# Changing a nanobody against an SCP domain-containing protein

The target is an SCP domain-containing protein from an unclassified Marinoscillum.

Target sequence: MKRSANLILLIITVLLSGSSCRDKSEDPKPSHEELQAAILIGINHHRVSLGLTALKENDILDRIATEHSANMADGDIPLSHEGFVQRFEQASKETGASAIGENVGSNYANAAELVKAWLASDENRENIESDYTHVGIGIADDADGNRFFTQLLARI

Starting nanobody, numbered sequentially rather than by an antibody scheme: QVQLQESGGGLVQAGGSLRLSCAASGTTISGNYVGWYRQAPGKEREFVAAILSDGGLDYADSVKGRFTISRDNAKNTVYLQMNSLKPEDTAVYYCAVGIVGPSGSSGRLYWGQGTQVTVSS

Co-folded model of the target and the binder:
Amino acid sequence: MKRSANLILLIITVLLSGSSCRDKSEDPKPSHEELQAAILIGINHHRVSLGLTALKENDILDRIATEHSANMADGDIPLSHEGFVQRFEQASKETGASAIGENVGSNYANAAELVKAWLASDENRENIESDYTHVGIGIADDADGNRFFTQLLARI
Amino acid sequence: QVQLQESGGGLVQAGGSLRLSCAASGTTISGNYVGWYRQAPGKEREFVAAILSDGGLDYADSVKGRFTISRDNAKNTVYLQMNSLKPEDTAVYYCAVGIVGPSGSSGRLYWGQGTQVTVSS
């Protein structure tokens, strides 16, 4: 018998509380909103542990990041920073940001694994640890259910 | 070090014209984002016009048809021709250049000192 649709609660509970391992069932994937929130928490936990300012979520950056994730998910571009110049220009115009950084990823089961992978990469970690004030997180799925992630960091 | 110097500001009567210049050093403006922003007293800095890195032009709605951005790559200089000026165009005007880092995953705007434009009624 398959387990119910409380996947995000179960995943968060298992990862955060150290709950006992149960008999695994087919749990639903976390929603984009749940992943966005968990990624923001993970990034800010890291930044605060270093004495850095917690980042504020920004709706404009979320939208721009989501568009890039959708372009990667649609196969229009590979998993990459392709088109970053245009996203930088768009974010600078729409938010007044004086600096923008970008991290990308694909196919992580949960926010903790994605954040861990970003922090393990010198380039991605440097972006996360830089003098930014705001963040946007965009998530998109391809037709096969593969997930693409974009993080835009901005100094506003 | 990237440096930007604006010039050409001043006092002008409504309906008049000014041409702003921004000379860049420490980077080339060719192939990079270049733009003009403005800040009126007590207001946030706002976008005015830009030449995008792909050569496209972008204007704020409030200035469309009155202002023209251009550049001279040989002089490493960007211009803002401002026609049909209105009192609400009164602001400090800033030049900006956008530089994307070598990894292509970060970018930064560099700002000039600003030049005052005052439009009297």

Nothing here has been assayed; all structures and effects on binding are model predictions.

## CDR2 and the CDR3 backbone

The starting nanobody is the first template, the design on which changes are made. The first variant changes Asp58 to Asn and Arg108 to Gly. Asp58, in CDR2, forms a salt bridge with target Lys93, while Arg108, in CDR3, only grazes target Phe88, Ser98 and Ala99. The variant is predicted to bind far less avidly than the template. Asn58 still rests against Lys93, without the salt bridge. Glycine may also loosen CDR3, but the two effects cannot be separated.

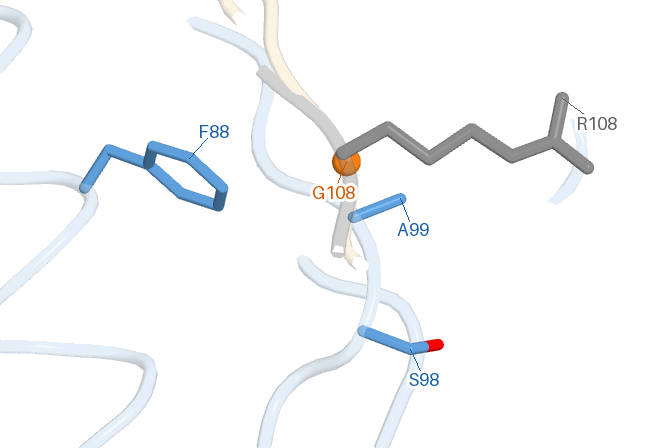
Arg108 to Gly beside target Phe88, Ser98 and Ala99, with the old side chain gray, the new residue orange and the target blue. Dashes in these pictures mark polar contacts in a single prediction; the text counts only contacts that most of the models share.

The next changes are Ile99 to Gly and Ser106 to Glu, both in CDR3. Ile99 brushes target Phe88, and Ser106 lightly meets target Phe84, Ile100, Gly101, Asn127 and Tyr132. In the model, this form performs on a par with the template, which is retained. The nanobody docks differently, with Gly99 near target Phe84 and Val85 and Glu106 close to the like charge of target Glu123. The tie therefore says little about what the original arrangement tolerates.

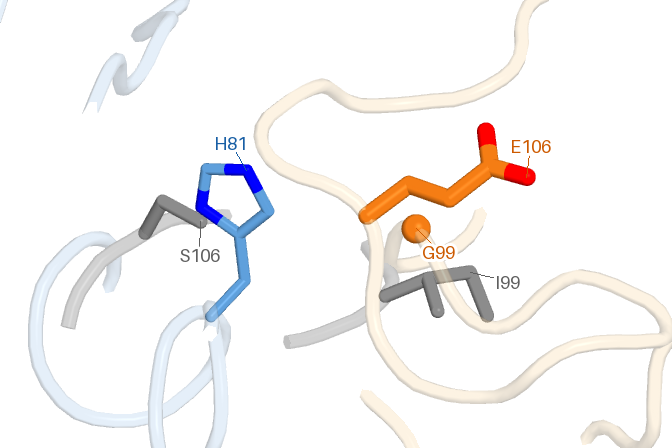
Ser106 to Glu and Ile99 to Gly with target His81, the old binder laid onto the new pose.

Gly98 to Val is paired with Gly107 to Tyr. In CDR3, Gly98 skims target Phe88, and Gly107 makes a backbone-to-backbone hydrogen bond with Ile100 in a target strand. The predicted result is a large decrease in binding. No reliable docking emerges, so contacts cannot explain the loss, though either glycine may occupy a spot too tight for a side chain.

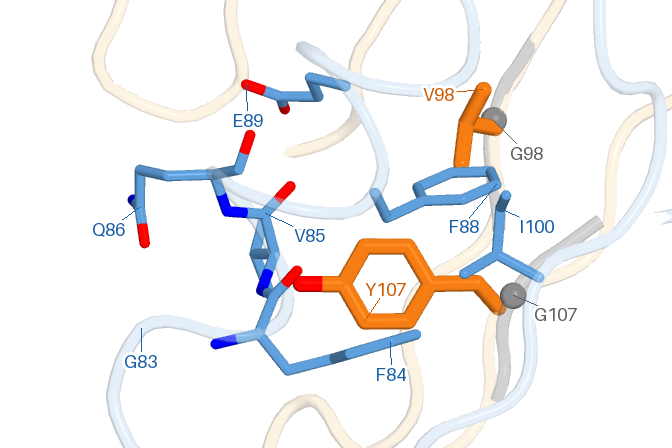
Gly107 to Tyr and Gly98 to Val, overlaid on the template's pose with target Phe84, Phe88 and Ile100.

Another variant changes Asp58 to Tyr and Arg108 to Ala, replacing the partner of target Lys93 and the arginine bordering target Ser98. The pair seems to hurt predicted binding badly, and the model cannot place the nanobody with confidence. Arg108 may matter more than its sparse contacts suggest, although position 58 again changes with it.

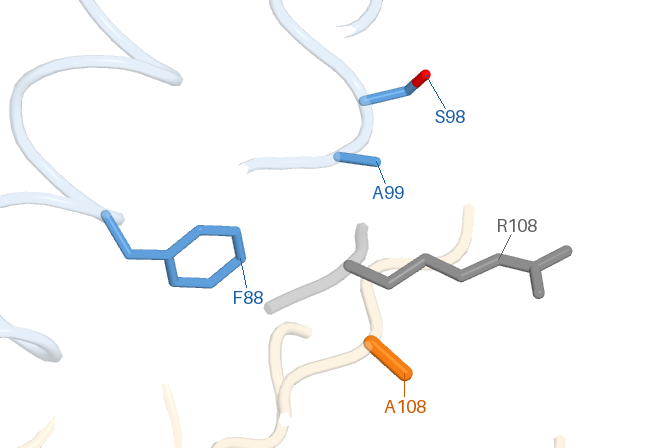
Arg108 to Ala, overlaid on the template's pose with target Phe88, Ser98 and Ala99.

Gly107 to Ala comes with Leu109 to Asp. Gly107 bonds to target Ile100, while Leu109 lies against target Phe88, Ser92 and Ser98 and pairs with the backbone of Ser98. Applied to the template, these changes are computed to disfavor binding strongly. There is no dependable structure to inspect, but burying a carboxylate beside an aromatic ring would plausibly be costly.

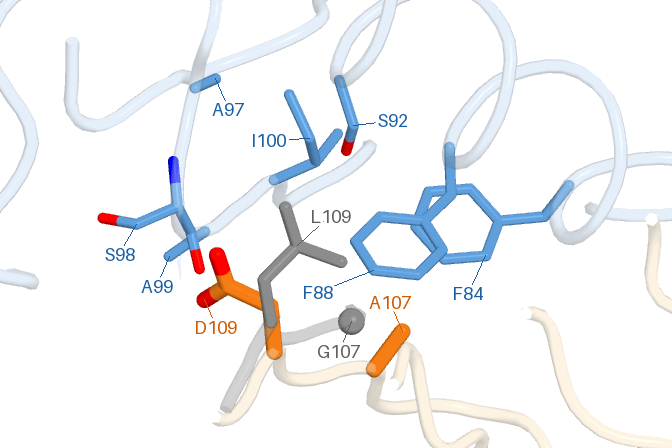
Leu109 to Asp and Gly107 to Ala, overlaid on the template's pose with target Phe88, Ser92, Ser98 and Ile100.

## Residues around target Phe88 and Glu89

Tyr33 to His alters a CDR1 residue resting on Glu89 in a target helix, and Arg108 to Trp alters a marginal neighbor of target Phe88. This variant is expected to bind much less avidly than the template. Its placement is uncertain. Three different replacements of Arg108 have now accompanied large losses, hinting that the arginine supports the loop, though none was made alone.

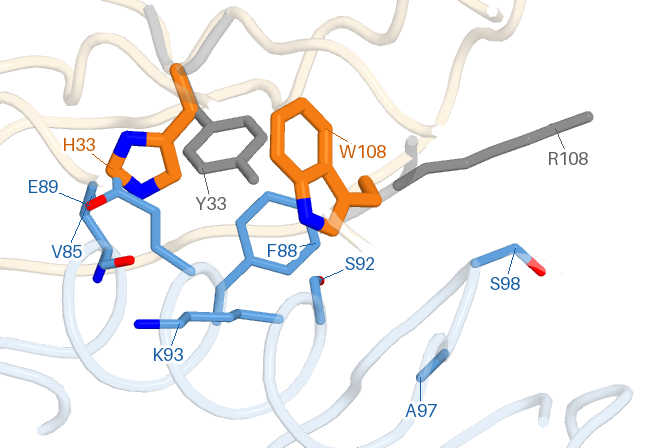
Arg108 to Trp and Tyr33 to His, overlaid on the template's pose with target Phe88, Glu89 and Ser98.

Gly98 to Phe and Leu109 to Ile change two neighbors of target Phe88, the first in faint contact and the second closely packed. This form is predicted to perform far worse than the template. The nanobody shifts: Phe98 meets target His81 and Phe84, and Ile109 meets Phe84, without the backbone bond to target Ser98. Binder Phe47 and Asp58 lose their packing against target Lys93, as does binder Leu52 against target Glu89. The new contacts apparently cannot repay those lost.

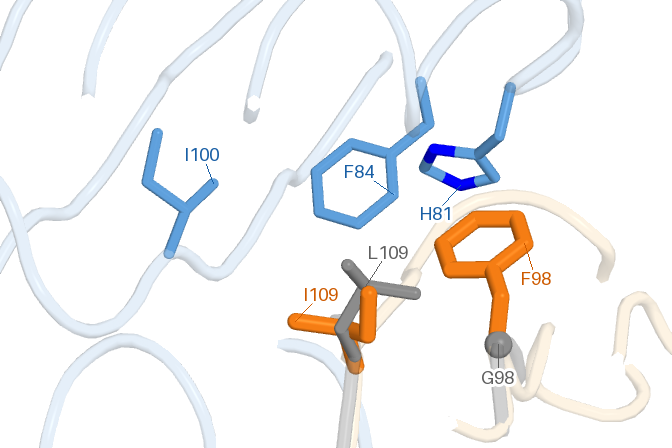
Leu109 to Ile and Gly98 to Phe with target His81, Phe84 and Ile100, the old binder laid onto the new pose.

## The middle of CDR3 and the helix contacts

Next come Gly104 to Gln and Ser105 to Arg. Gly104 grazes target His81 and Phe84. Ser105 sits against His81, pairs with the backbone of target Glu102 and hydrogen bonds to target Glu123. Predicted binding increases, and this variant becomes the template. Arg105 keeps the His81 and Glu102 contacts, while Gln104 touches the target only lightly. Hydrogen bonds from binder positions 103 and 105 to Glu123 disappear, as does the packing of binder Leu52. A positive charge near acidic Glu123 may help, but this structure shows no salt bridge there.

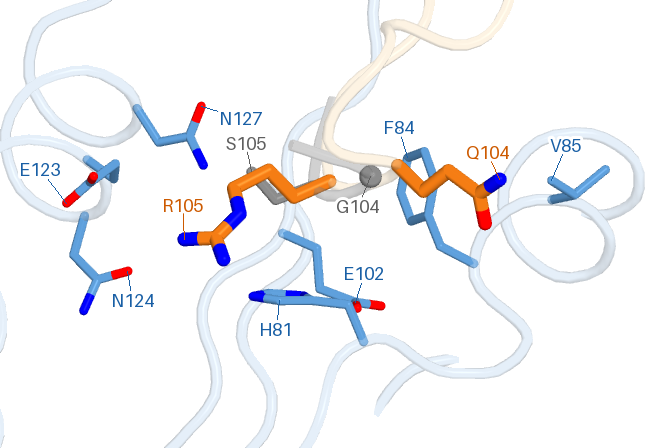
Ser105 to Arg and Gly104 to Gln with target His81, Phe84, Glu102 and Glu123.

On this template, Asp58 to Trp replaces the salt-bridge partner of target Lys93, and Ser106 to Thr alters a light contact with target Phe84, Ile100 and Gly101. The pair seems to help predicted binding, and both changes are carried forward. Trp58 lies against Lys93, Thr106 also brushes target Asn127 and Tyr132, and binder Leu52 regains target Glu89. The Lys93 salt bridge thus appears dispensable. The indole may cover the lysine's hydrocarbon stem, and the branched threonine may steady an extended backbone.

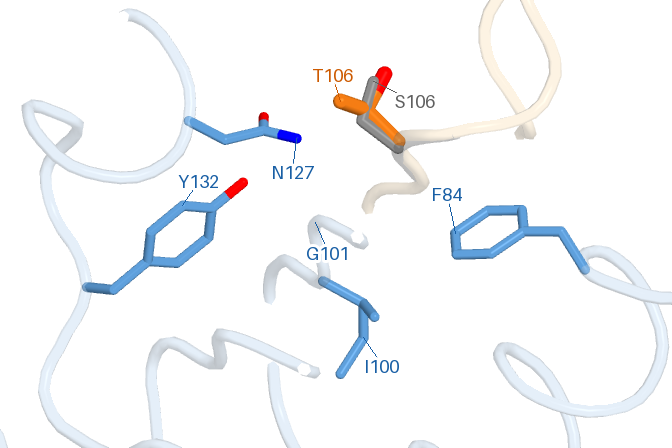
Ser106 to Thr with target Phe84, Ile100, Gly101, Asn127 and Tyr132.

Tyr33 to Trp is now combined with Arg105 to Tyr. Tyr33 contacts target Glu89, and in the current template Arg105 lies against target His81 and Glu123, forming a salt bridge with the latter. In the model, the changes strongly disfavor binding. Trp33 still meets Glu89, while Tyr105 keeps the packing and backbone bond and adds target Asn127. The missing salt bridge is a likely cause, although bulk at position 33 may contribute.

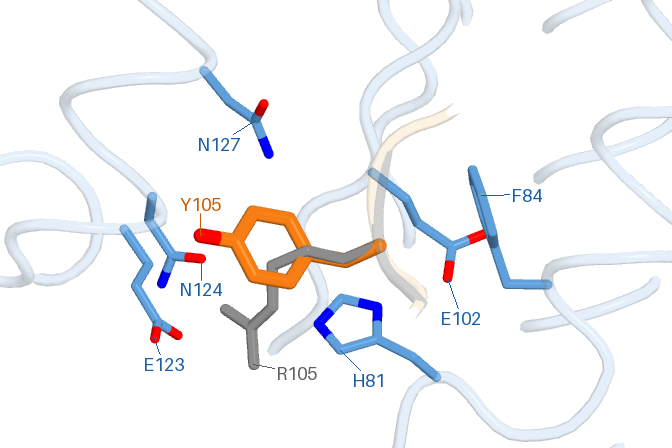
Arg105 to Tyr with target His81, Glu102, Glu123 and Asn127.

Leu52 to Phe and Gly98 to Tyr place rings at a CDR2 contact with target Glu89 and at a slight contact with target Phe88. The variant is predicted to bind far less avidly than the template. No trustworthy complex results. Crowding at position 98 would fit the valine and phenylalanine variants too, but remains an inference.

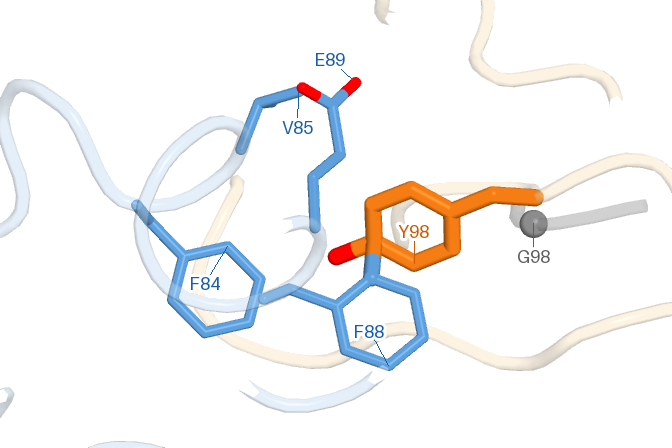
Gly98 to Tyr with target Phe84, Val85, Phe88 and Glu89.

## Along the target strand

Gly107 to Arg and Leu109 to Met change the residues whose backbones pair with target Ile100 and Ser98. This form is computed to perform much worse than the template. The nanobody adopts another pose, in which Arg107 takes over the contacts of binder Arg105 with target His81, Glu102 and Glu123. Met109 bonds to Ile100 and meets target Phe84, Val85 and Phe88. CDR3 seems to have slipped by two residues into a less favorable register.

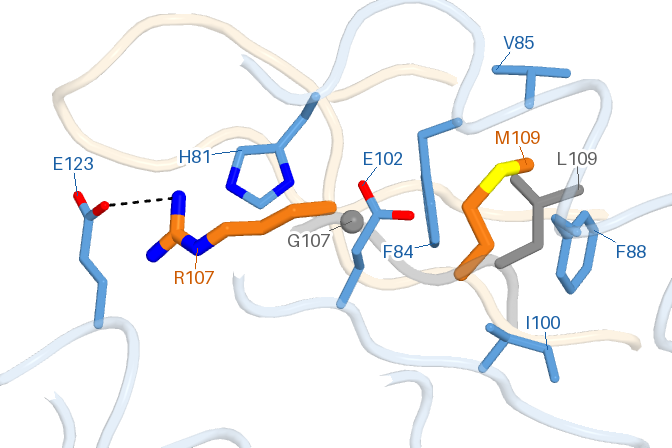
Leu109 to Met and Gly107 to Arg with target Phe84, Ile100, Glu102 and Glu123, the old binder laid onto the new pose.

Ser53 to Asn accompanies Leu109 to Glu. Ser53, in CDR2, hydrogen bonds to target Glu89 through both backbone and side chain, and Leu109 covers target Phe88. Predicted binding decreases sharply. The model settles on no clear arrangement, but as with aspartate, a charge at position 109 probably suits this nonpolar contact poorly.

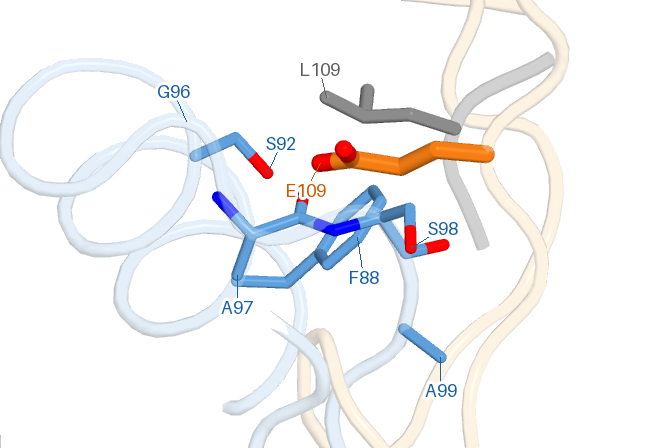
Leu109 to Glu, overlaid on the template's pose with target Phe88, Ser92 and Ser98.

Leu52 to Asp and Arg105 to Gly replace the side chains facing target Glu89 and Glu123, respectively. The pair seems to hurt predicted binding. Gly105 keeps the backbone bond to target Glu102 but loses the packing and salt bridge, while Asp52 brings a negative charge close to Glu89. Both lost attraction and added repulsion could contribute.

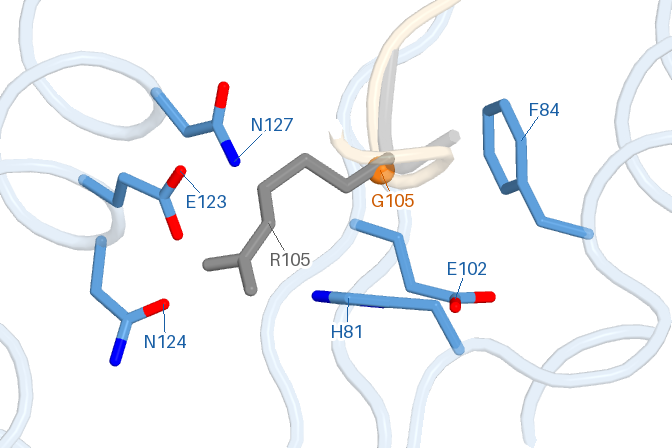
Arg105 to Gly with target His81, Glu102 and Glu123.

Arg105 to Phe and Thr106 to Asp alter the partner of target Glu123 and its neighbor, which skims target Phe84 and Ile100. Applied to the template, they are expected to disfavor binding heavily. The docking is too uncertain to interpret, but making this segment negative plausibly works against it near target Glu102 and Glu123.

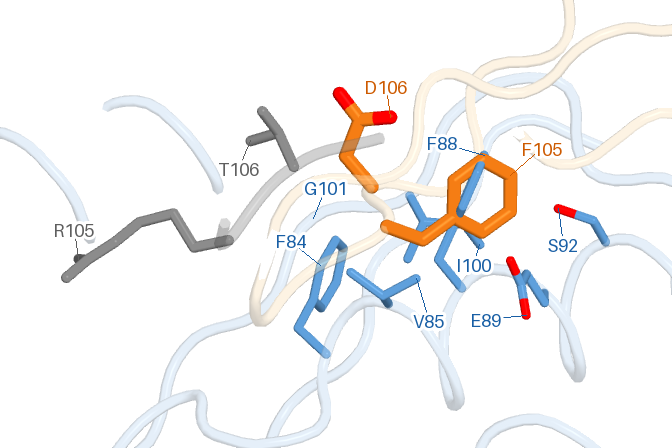
Arg105 to Phe and Thr106 to Asp, overlaid on the template's pose with target Phe84, Phe88, Ile100 and Gly101.

## The helix face from Phe84 to Lys93

Tyr33 to Met and Trp58 to Ser replace aromatic residues resting on target Glu89 and Lys93, respectively. The variant is predicted to bind more avidly than the template and takes its place. Met33 reaches both Glu89 and Lys93, and Ser58 hydrogen bonds to Lys93. Flexible methionine may fit along the two side-chain stems while serine engages the lysine's charged tip, though neither change can be credited alone.

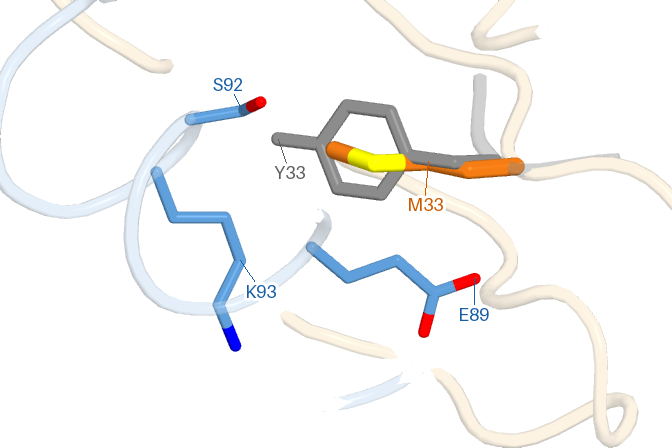
Tyr33 to Met with target Glu89, Ser92 and Lys93.

Leu52 to Lys and Gly98 to Asp introduce charges where the template leans on target Glu89 and grazes target Phe88. In the model, this form performs far worse than the template and has no well-defined placement. Lysine could in principle pair with Glu89, so suspicion falls on position 98, where every replacement has accompanied a large loss.

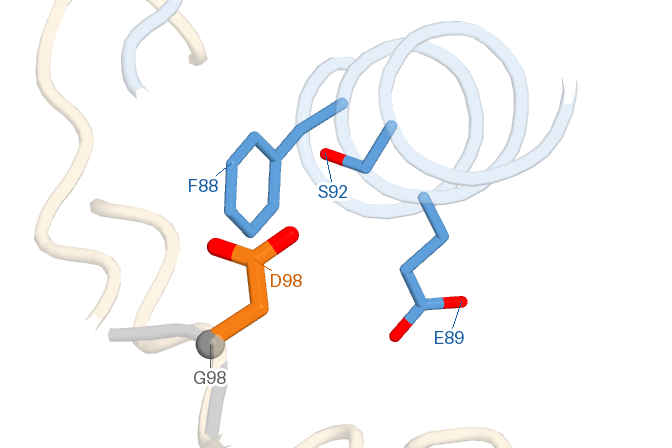
Gly98 to Asp, overlaid on the template's pose with target Phe88, Glu89 and Ser92.

Val100 to His is paired with Thr106 to Ile. Binder Val100, in CDR3, nestles against target Phe84, Val85 and Phe88, whereas Thr106 makes only glancing contacts around target Gly101. Predicted binding decreases. His100 retains packing only with Val85, and Ile106 touches the same residues as threonine did. The likelier cause is the more polar histidine fitting the hydrophobic patch poorly.

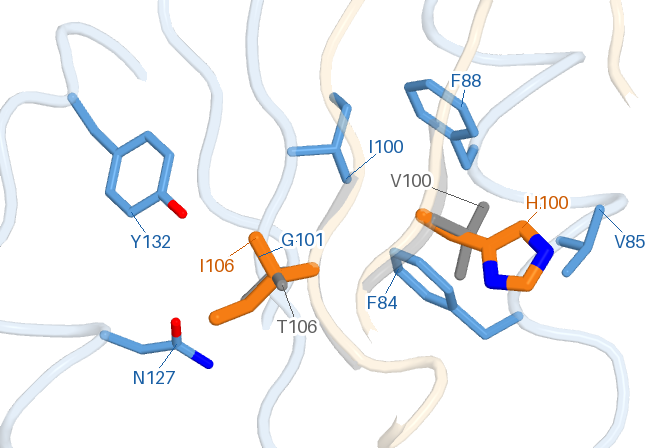
Thr106 to Ile and Val100 to His with target Phe84, Val85, Phe88 and Tyr132.

## The whole interface

The best design carries Tyr33 to Met, Asp58 to Ser, Gly104 to Gln, Ser105 to Arg and Ser106 to Thr. It is predicted to bind far better than the starting nanobody, with a confidently modelled interface.

Final sequence: QVQLQESGGGLVQAGGSLRLSCAASGTTISGNMVGWYRQAPGKEREFVAAILSDGGLSYADSVKGRFTISRDNAKNTVYLQMNSLKPEDTAVYYCAVGIVGPSQRTGRLYWGQGTQVTVSS

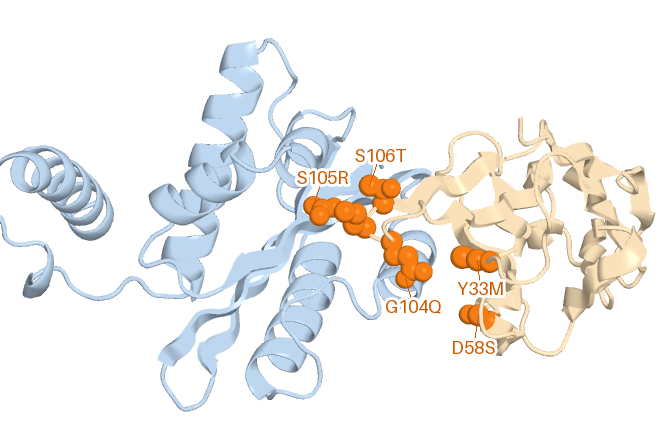
The final complex, with the target pale blue, the binder pale orange and side chains that differ from the start as orange spheres.

The predictions favor a CDR3 whose backbone at positions 105, 107 and 109 pairs with target Glu102, Ile100 and Ser98. Arginine suits position 105, where in the final model it forms a salt bridge with target Glu123 and hydrogen bonds to target His81, Asn103 and Asn124. Nonpolar binder Val100 and Leu109 cover the patch around target Phe88.

Along the helix, the favored binder offers packing from Met33 and Leu52, with hydrogen bonds from Ser53 to target Glu89 and from Ser58 to target Lys93. Framework Tyr37, Phe47 and Trp111 add contacts with target Ser92, Lys93 and Ser98, respectively.

Because all changes came in pairs, single-position preferences remain inferences. With that limit, the predictions favor keeping binder Gly98, Gly107 and Arg108, and avoiding acidic residues at 52 and 109, a polar ring at 100 and loss of the positive charge at 105.